The target is a bacterial VRR-NUC domain-containing protein.

Target sequence: MTEQKIQKRILRFLKDIGAYPAKIVTGNRAGIPDILACVNGRFVAIEVKVPGKEATKLQDLHLQRIKEAGGVAFVAHGADEVREALMKAGLI

Starting antibody Fv, numbered sequentially along each chain: VH: QVQLQESGPELVKPGASVKISCKASGYTLTDDAISWVKQSNGKSLEWIGIIFPTADSTNYNQKFKGKATLTVDQASSTAYMQLNSLTSEDSAVYYCVRGIKSLFALAYWGQGTTLTVSS VL: DIVLTQSPSSIYASLGERVTLTCKASQDIRSYLNWFQQKPGKSPKTLIYRSSNLMDGVPSRFSGGGSGQDYSLTISSLEFEDIGIYYCLQDLIAPLTFGGGTRLEIK

In silico complex, binder last:
């Protein structure tokens, strides 16, 4: 399964729960997360990877900085991981 | 086979607090979630909340915020739910329920703890 | 909160009959619908998750289906041990919510 297909499934899930998601195609910085979303008023950022792959050091830095700024940020390999992460954060 | 053993029946007075335990056995733990469910009158079911032990996070049903507090002792593989300021409306059977893999929240049910709040 | 409406509230059926229970959600729940059985005096037992997947050890006469807002549980040939109350549960989003139950009895 390609990363693009995983991203589509995650975007559909986010829409289904009433979030405002956006796929990030181009940013002003390297390594920004693939998906940003507003979920119940919170800034949520998702780095999407195919199963078995991990975030790069740069991608991890962005995720950490988003967390430090008060956002919710994580790596996901599918919609089920996104659902778990949002539930852990109290957003769904 | 996963087994959840809850503490025994409780009879308490209004205004008191109670702490119900839920001990897991046969269970490999790191990412397991534990939910708590209230069953009133042998039928009406309400989800109280969920605790993720390794993430040290909880998500409560808004109806039970301030009423219920969920904790876990990972060393003993025991989850706890404390109920405060008890009234007769809190009389019910309370279940702990283990989720498996983040795909679904309520997979394996404990035997239930009957709480009776009598005046 | 997502409301689950179960129907019928009671079923009286004979051994060997095919029985179908329904659960309607107040919004699309994307097959995040589970079924569990509660026998009299017992704790619940989860039968089906994600609309159609049987838990281990659940007899193959049980099946689940549906999508969107409309879901069903079918027992292909009713057995005496199937007496009890059947509940649906959505776990798409918190708060997790339950249907009111369908009571299944033998004629």
């Amino acid at each position: 399964m390609t990363e693009q297909k995983i991203q589509k499934r995650i975007l559909r899930f986010l829409k289904d729960i009433g979030a405002y998601p956006a796929k990030i195609v181009t940013g002003n910085r390297a390594g920004i997360p693939d998906i940003l979303a507003c979920v119940n008023g919170r800034f949520v950022a998702i780095e999407v990877k195919v199963p078995g792959k991990e975030a790069t050091k740069l991608q991890d830095l962005h995720l950490q900085r988003i967390k430090e700024a008060g956002g919710v940020a994580f790596v996901a390999h599918g919609a089920d991981e996104v659902r778990e992460a949002l539930m852990k954060a109290g957003l769904i | 086979q996963v087994q959840l053993q809850e503490s025994g029946p409780e009879l308490v007075k209004p205004g008191a607090s109670v702490k119900i335990s839920c001990k897991a056995s046969g269970y490999t733990l790191t990412d397991d979630a534990i939910s708590w469910v209230k069953q009133s009158n042998g039928k009406s079911l309400e989800w109280i909340g969920i605790i993720f032990p390794t993430a040290d996070s909880t998500n409560y049903n808004q109806k039970f915020k301030g009423k219920a507090t969920l904790t876990v002792d990972q060393a003993s593989s025991t989850a706890y739910m404390q109920l405060n300021s008890l009234t007769s409306e809190d009389s019910a059977v309370y279940y702990c329920v283990r989720g498996i893999k983040s795909l679904f929240a309520l997979a394996y049910w404990g035997q239930g703890t009957t709480l009776t709040v009598s005046s | 909160d997502i409301v689950l409406t179960q129907s019928p509230s009671s079923i009286y059926a004979s051994l060997g009959e095919r029985v179908t229970l329904t659960c309607k959600a107040s919004q699309d729940i994307r097959s995040y619908l589970n079924w569990f059985q509660q026998k009299p005096g017992k704790s619940p037992k989860t039968l089906i998750y994600r609309s159609s997947n049987l838990m281990d050890g659940v007899p193959s006469r049980f099946s689940g289906g549906g999508s969107g807002q409309d879901y069903s549980l079918t027992i292909s040939s009713l057995e005496f041990e199937d007496i009890g109350i059947y509940y649906c549960l959505q776990d798409l989003i918190a708060p997790l919510t339950f249907g009111g139950g369908t009571r299944l009895e033998i004629k």

All structures and effects described here came from computation, not experiment.

## Trial 1: Heavy 31, light 93 and 94

Leucine was put in place of heavy Asp31, leucine in place of light Ile93, and asparagine in place of light Ala94. Ile93 had packed against target Ile17 and Ile92, while the other two only grazed the target. With these mutations, predicted recognition improved, and the variant became the current lead. Leu93 retained only the Ile92 contact, and neither Leu31 nor Asn94 gained a firm one, leaving the improvement unexplained.

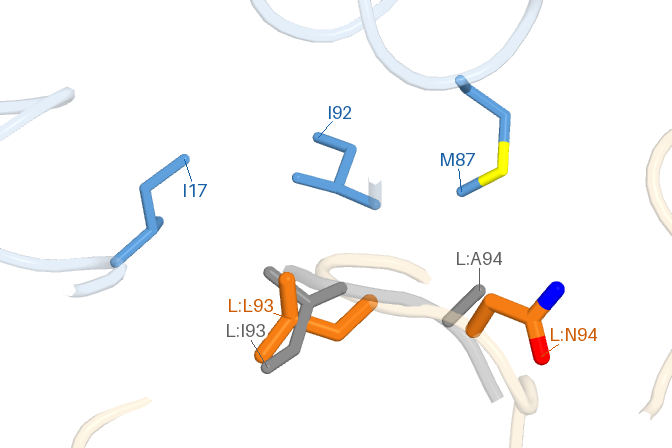
Light Ile93 to leucine and Ala94 to asparagine near target Ile17, Met87 and Ile92, with old side chains gray, new ones orange and target residues blue. Only one of the repeated predictions is pictured each time, with dashes for its possible hydrogen bonds; the text counts only contacts that most of the models share.

## Trial 2: Heavy 57 and 103, light 32

Methionine went in place of heavy Ser57, phenylalanine in place of heavy Leu103, and phenylalanine in place of light Tyr32. Ser57 had hydrogen-bonded to the target Lys88 backbone. Leu103 had packed against target Asp80, to which Tyr32 hydrogen-bonded. The combination was expected to lower affinity sharply. No reliable pose emerged, possibly because two bonding hydroxyls were gone.

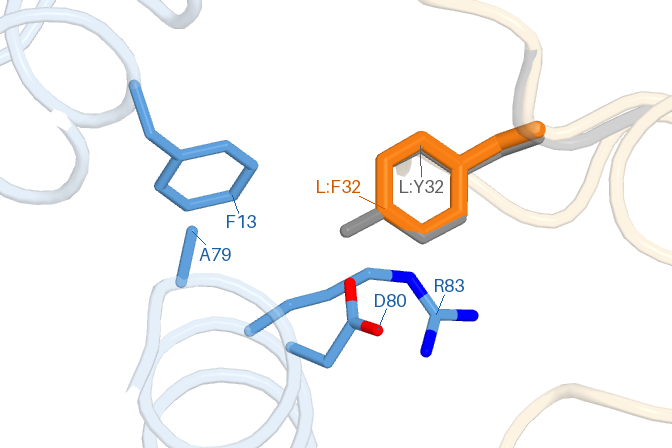
Light Tyr32 to phenylalanine, overlaid on the earlier pose near target Asp80 and Arg83.

## Trial 3: Light 93

Phenylalanine was tested in place of light Leu93, which packed against target Ile92. The variant was flagged as probably far looser than the current lead. Its placement was uncertain, but this lone mutation suggested that the site lacked room for a ring.

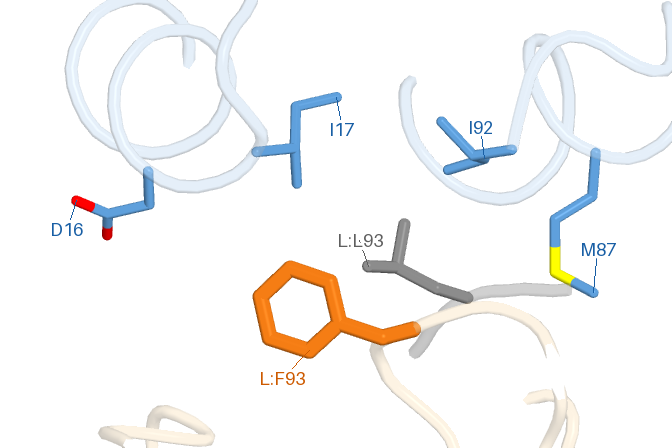
Light Leu93 to phenylalanine near target Ile17 and Ile92.

## Trial 4: Heavy 103, light 91

Valine went in place of heavy Leu103, which lay against target Asp80, and glycine in place of light Asp91, which held target Arg83 through a salt bridge and a backbone hydrogen bond. The bottom line was much poorer predicted binding, with no dependable pose. Flexible glycine may have loosened the loop, though valine could also have been responsible.

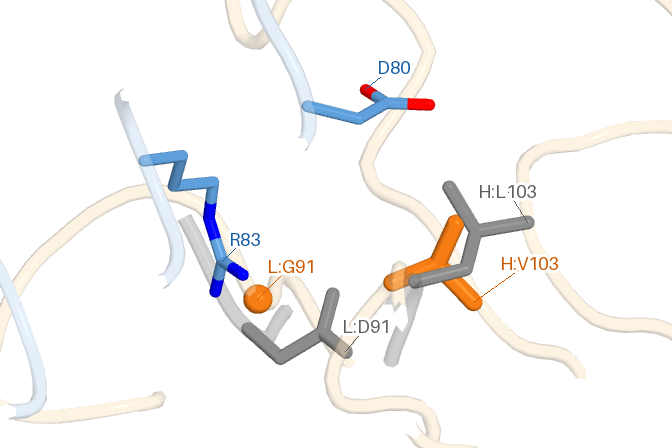
Light Asp91 to glycine and heavy Leu103 to valine near target Asp80 and Arg83.

## Trial 5: Heavy 102, light 30

Arginine was put in place of heavy Ser102, which brushed target Glu84, and threonine in place of light Arg30, which formed a salt bridge with target Asp16 near the like-charged Arg12. The variant showed greatly reduced modelled binding and could not be placed reliably. Threonine may have been too short to reach Asp16.

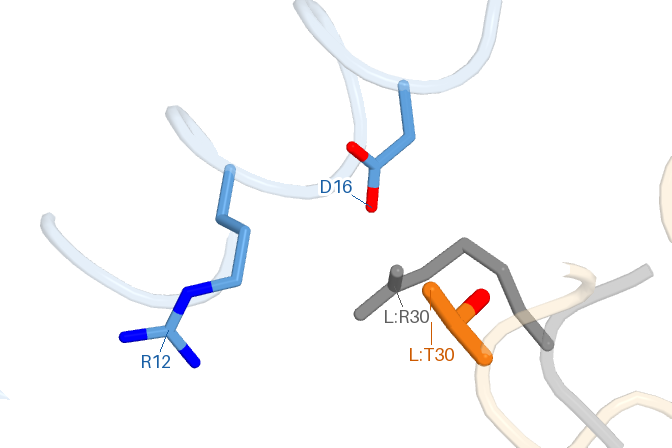
Light Arg30 to threonine near target Arg12 and Asp16.

## Trial 6: Heavy 103, light 93

Arginine went in place of heavy Leu103 and asparagine in place of light Leu93, which had packed against target Asp80 and Ile92, respectively. Predicted recognition deteriorated severely, and the pose was unresolved. Polar asparagine plausibly suited its hydrophobic neighbor poorly, although its effect was not isolated.

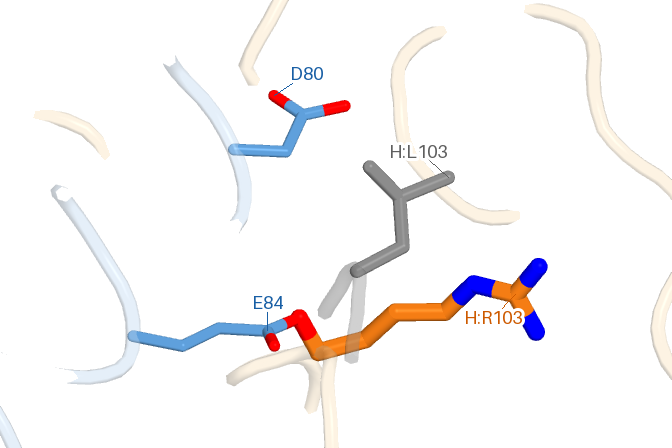
Heavy Leu103 to arginine near target Asp80 and Glu84.

## Trial 7: Heavy 59, light 30 and 32

Threonine was put in place of heavy Asn59, histidine in place of light Arg30, and phenylalanine in place of light Tyr32. The originals had bonded to the target's Met87 backbone, Asp16 and Asp80, respectively. These mutations were expected to lower affinity steeply. No trustworthy pose remained, perhaps because several polar anchors were disturbed together.

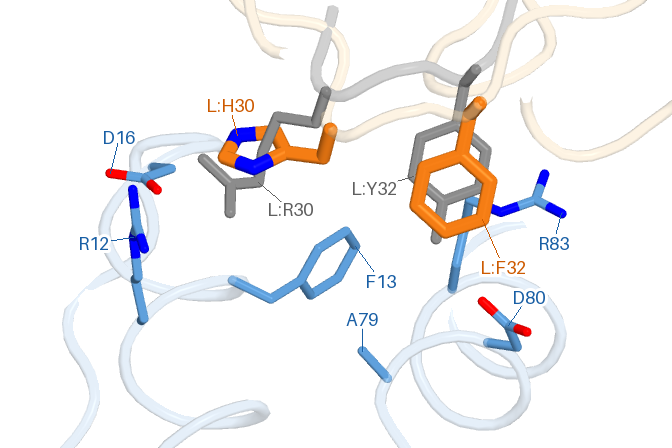
Light Tyr32 to phenylalanine and Arg30 to histidine near target Asp16, Asp80 and Arg83.

## Trial 8: Heavy 59, light 30 and 92

Glutamine went in place of heavy Asn59, tyrosine in place of light Arg30, and histidine in place of light Leu92. The originals had engaged target Met87, Asp16 and Phe13, respectively. The variant was judged probably much looser than the current lead. Without a credible pose, the loss could not be traced to any one mutation.

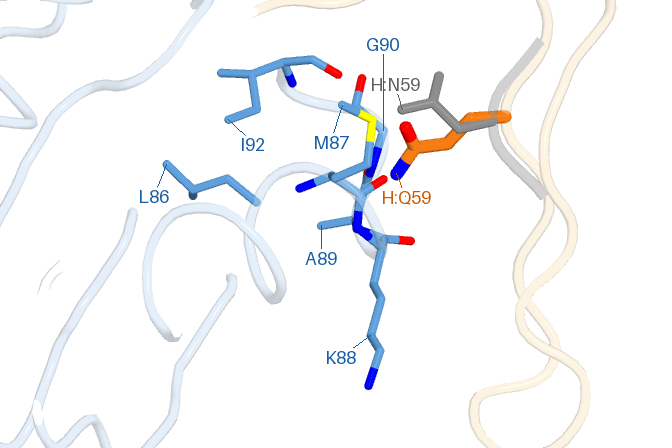
Heavy Asn59 to glutamine, overlaid on the earlier pose near target Met87, Gly90 and Ile92.

## Trial 9: Heavy 52, light 32

Tyrosine was put in place of heavy Phe52, which packed against target Met87 and Lys88, and serine in place of light Tyr32, which contacted target Asp80 and Arg83. The verdict was far poorer predicted binding, with no settled pose. Serine probably could neither reach Asp80 nor cover Arg83, though the added hydroxyl at heavy 52 may also have mattered.

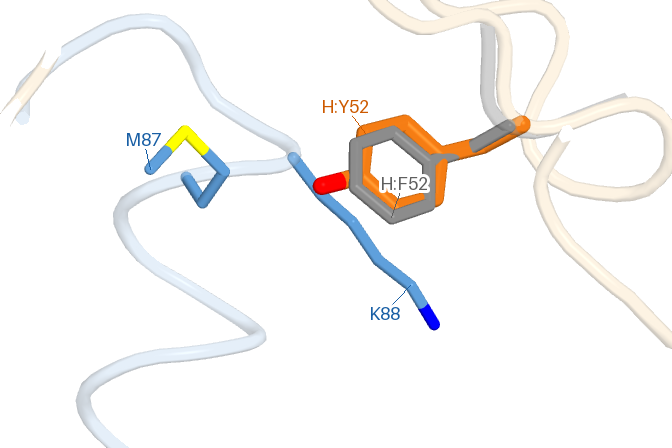
Heavy Phe52 to tyrosine, overlaid on the earlier pose near target Met87 and Lys88.

## Trial 10: Light 96

Phenylalanine was tested in place of light Leu96, which only skimmed target Met87. The variant showed improved computed binding and became the current lead. The ring packed against Met87, a favorable partner for aromatic groups. This apparently outweighed a new approach between the like charges of light Asp28 and target Asp16.

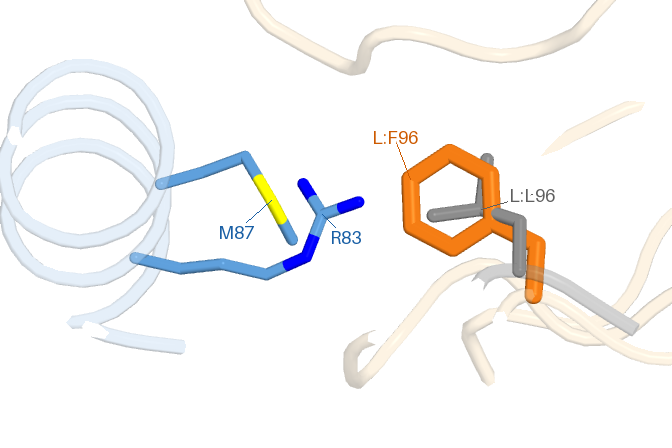
Light Leu96 to phenylalanine near target Arg83 and Met87.

## Trial 11: Heavy 102

Tyrosine went in place of heavy Ser102, which lightly touched target Arg83 and Glu84. Predicted recognition deteriorated. The ring packed against target Glu81, while light Arg30 lost a contact with target Phe13, suggesting that the rigid bulk had shifted the antibody.

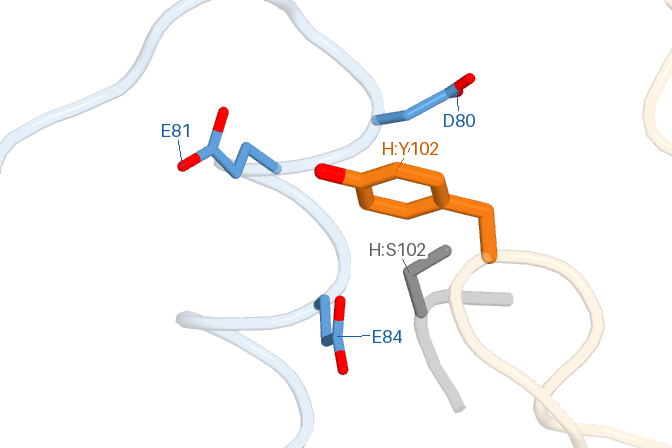
Heavy Ser102 to tyrosine near target Glu81 and Glu84.

## Trial 12: Heavy 59

Threonine was tested alone in place of heavy Asn59, which packed against target Met87 and hydrogen-bonded to its backbone. The mutation was expected to lower affinity. Threonine merely grazed target Met87, Gly90 and Ile92, and heavy Phe104 lost its packing against target Glu84. The shorter side chain evidently could not reproduce the hydrogen bond.

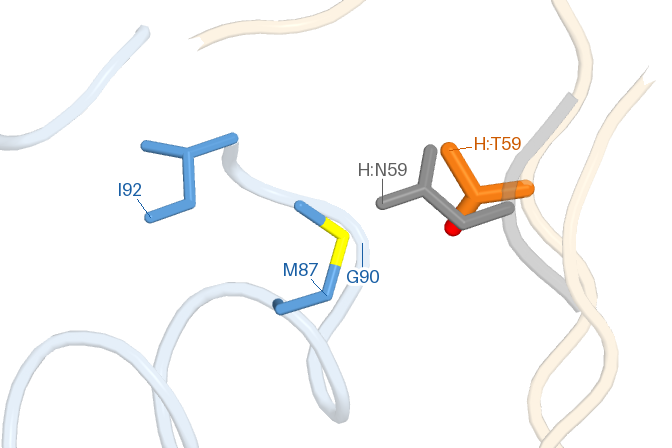
Heavy Asn59 to threonine near target Met87, Gly90 and Ile92.

## Trial 13: Light 30 and 91

Tyrosine went in place of light Arg30 and asparagine in place of light Asp91, which had formed salt bridges with target Asp16 and Arg83, respectively. The variant was flagged as probably tighter and became the current lead. Tyr30 packed against target Phe13 and Asp16 and hydrogen-bonded to the latter, while Asn91 kept the backbone bond to Arg83. Both salt bridges thus seemed dispensable, and the loss in trial 8 probably involved the mutations accompanying Tyr30.

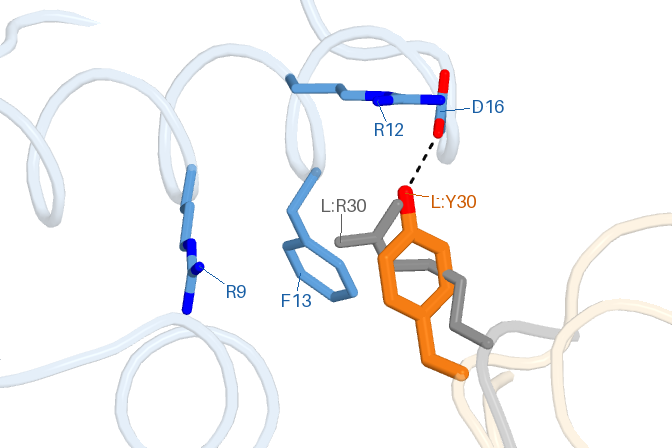
Light Arg30 to tyrosine near target Arg12, Phe13 and Asp16.

## Trial 14: Heavy 57 and 102, light 91

Asparagine was put in place of heavy Ser57, lysine in place of heavy Ser102, and histidine in place of light Asn91. Ser57 had bonded to the target Lys88 backbone, Ser102 had brushed target Arg83 and Glu84, and the Asn91 backbone had bonded to Arg83. Predicted binding was essentially unaffected, so the current lead stood. Asn57 bonded to the backbone of target Lys88 and Ala89, Lys102 packed against Glu84, and His91 kept the Arg83 bond. Preserving the existing bonds may explain the tolerance.

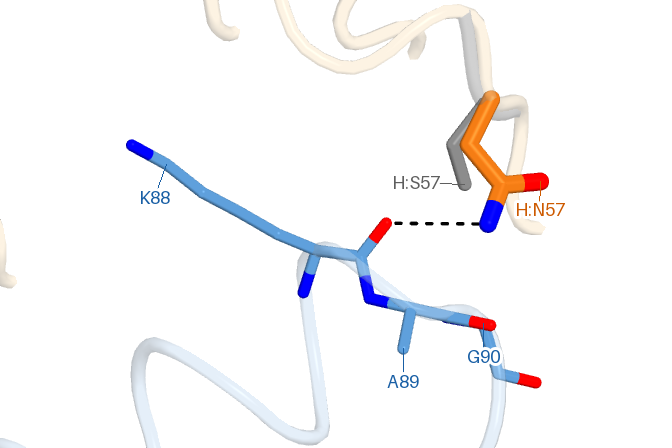
Heavy Ser57 to asparagine near target Lys88 and Ala89.

## Trial 15: Heavy 103, light 93 and 94

Aspartate went in place of heavy Leu103, isoleucine in place of light Leu93, and serine in place of light Asn94. By now, Leu93 packed against target Ile17 and Ile92, while the backbones of Leu103 and Asn94 bonded to target Arg83 and Ile92, respectively. The variant showed improved modelled binding and became the current lead. Those contacts persisted, and Ser94 added a side-chain bond to the Ile92 backbone. Heavy Ser102 gained bonds to target Arg83 and Glu84, as did light Gln27 to the target Asp16 backbone. This richer network probably helped, though no single mutation could be credited.

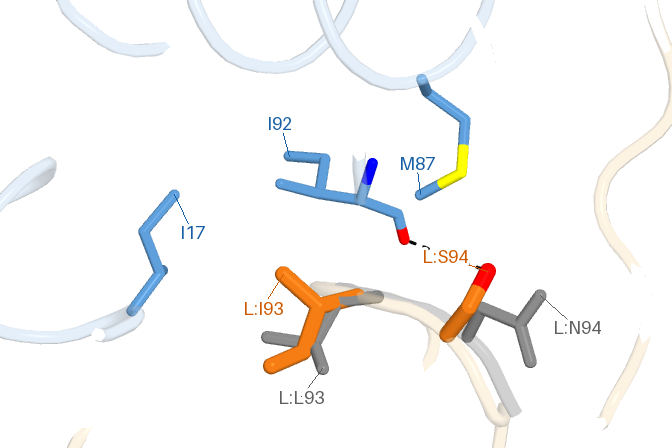
Light Leu93 to isoleucine and Asn94 to serine near target Ile17, Met87 and Ile92.

## Trial 16: Heavy 57 and 103, light 96

Leucine was put in place of heavy Ser57, tryptophan in place of heavy Asp103, and tyrosine in place of light Phe96. The originals had engaged target Lys88, Arg83 and Met87, respectively. Predicted recognition deteriorated markedly. Leu57 traded its hydrogen bond for packing against target Ala89, Trp103 made no stable contact, and Tyr96 only grazed Met87 and Arg83. Heavy Phe52 and Phe104 also lost target Lys88, suggesting a broadly disrupted fit.

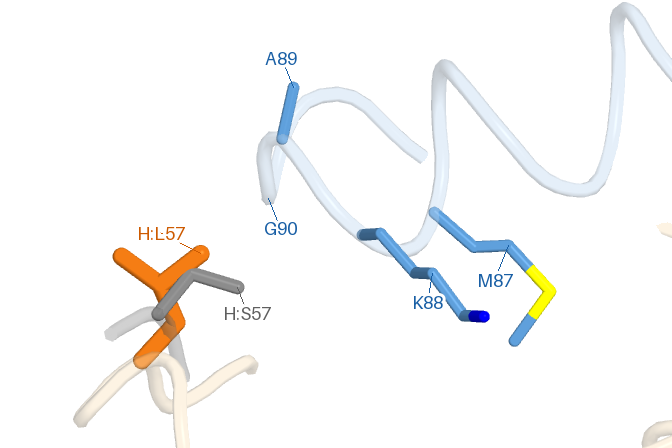
Heavy Ser57 to leucine near target Lys88 and Ala89.

## What the predictions favored

The trial 15 design was best overall, with a confidently modelled interface and far better predicted binding than the start. It carried the new residues heavy Leu31 and Asp103 and light Tyr30, Asn91, Ser94 and Phe96.

Final design: VH: QVQLQESGPELVKPGASVKISCKASGYTLTLDAISWVKQSNGKSLEWIGIIFPTADSTNYNQKFKGKATLTVDQASSTAYMQLNSLTSEDSAVYYCVRGIKSDFALAYWGQGTTLTVSS VL: DIVLTQSPSSIYASLGERVTLTCKASQDIYSYLNWFQQKPGKSPKTLIYRSSNLMDGVPSRFSGGGSGQDYSLTISSLEFEDIGIYYCLQNLISPFTFGGGTRLEIK

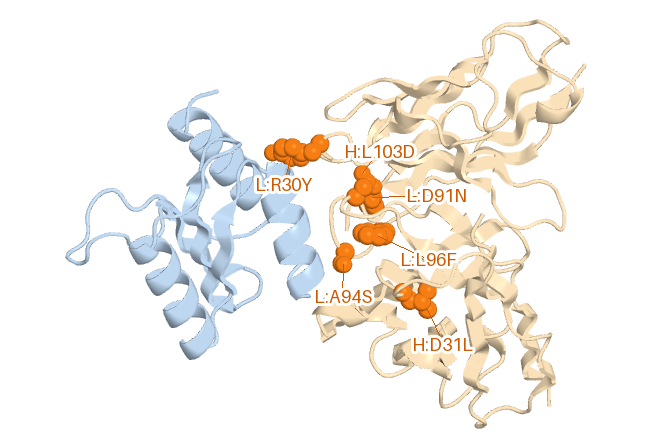
The final complex, with the target pale blue, the binder pale orange and side chains differing from the start as orange spheres.

The predictions favored aromatic packing around target Met87, supplied by light Phe96 and heavy Phe52 and Phe104, and aliphatic side chains at light 92 and 93 against target Phe13, Ile17 and Ile92. Compact polar residues at heavy 57, heavy 59 and light 94 suited the target's exposed backbone at Lys88, Met87 and Ile92.

Target Asp16 was served by light Tyr30, Asp80 by light Tyr32 and Arg50, and Glu84 by heavy Ser102. Target Arg83 was held by backbone bonds from heavy 102 and 103 and light 91 and 92, and needed no charge at light 91.

The clearest things to avoid were phenylalanine at light 93, tyrosine at heavy 102 and threonine at heavy 59, each unfavorable alone. Replacing light Tyr32, or putting hydrophobic residues at heavy 57 or rings at heavy 103, also fared badly, but was tested only in combination.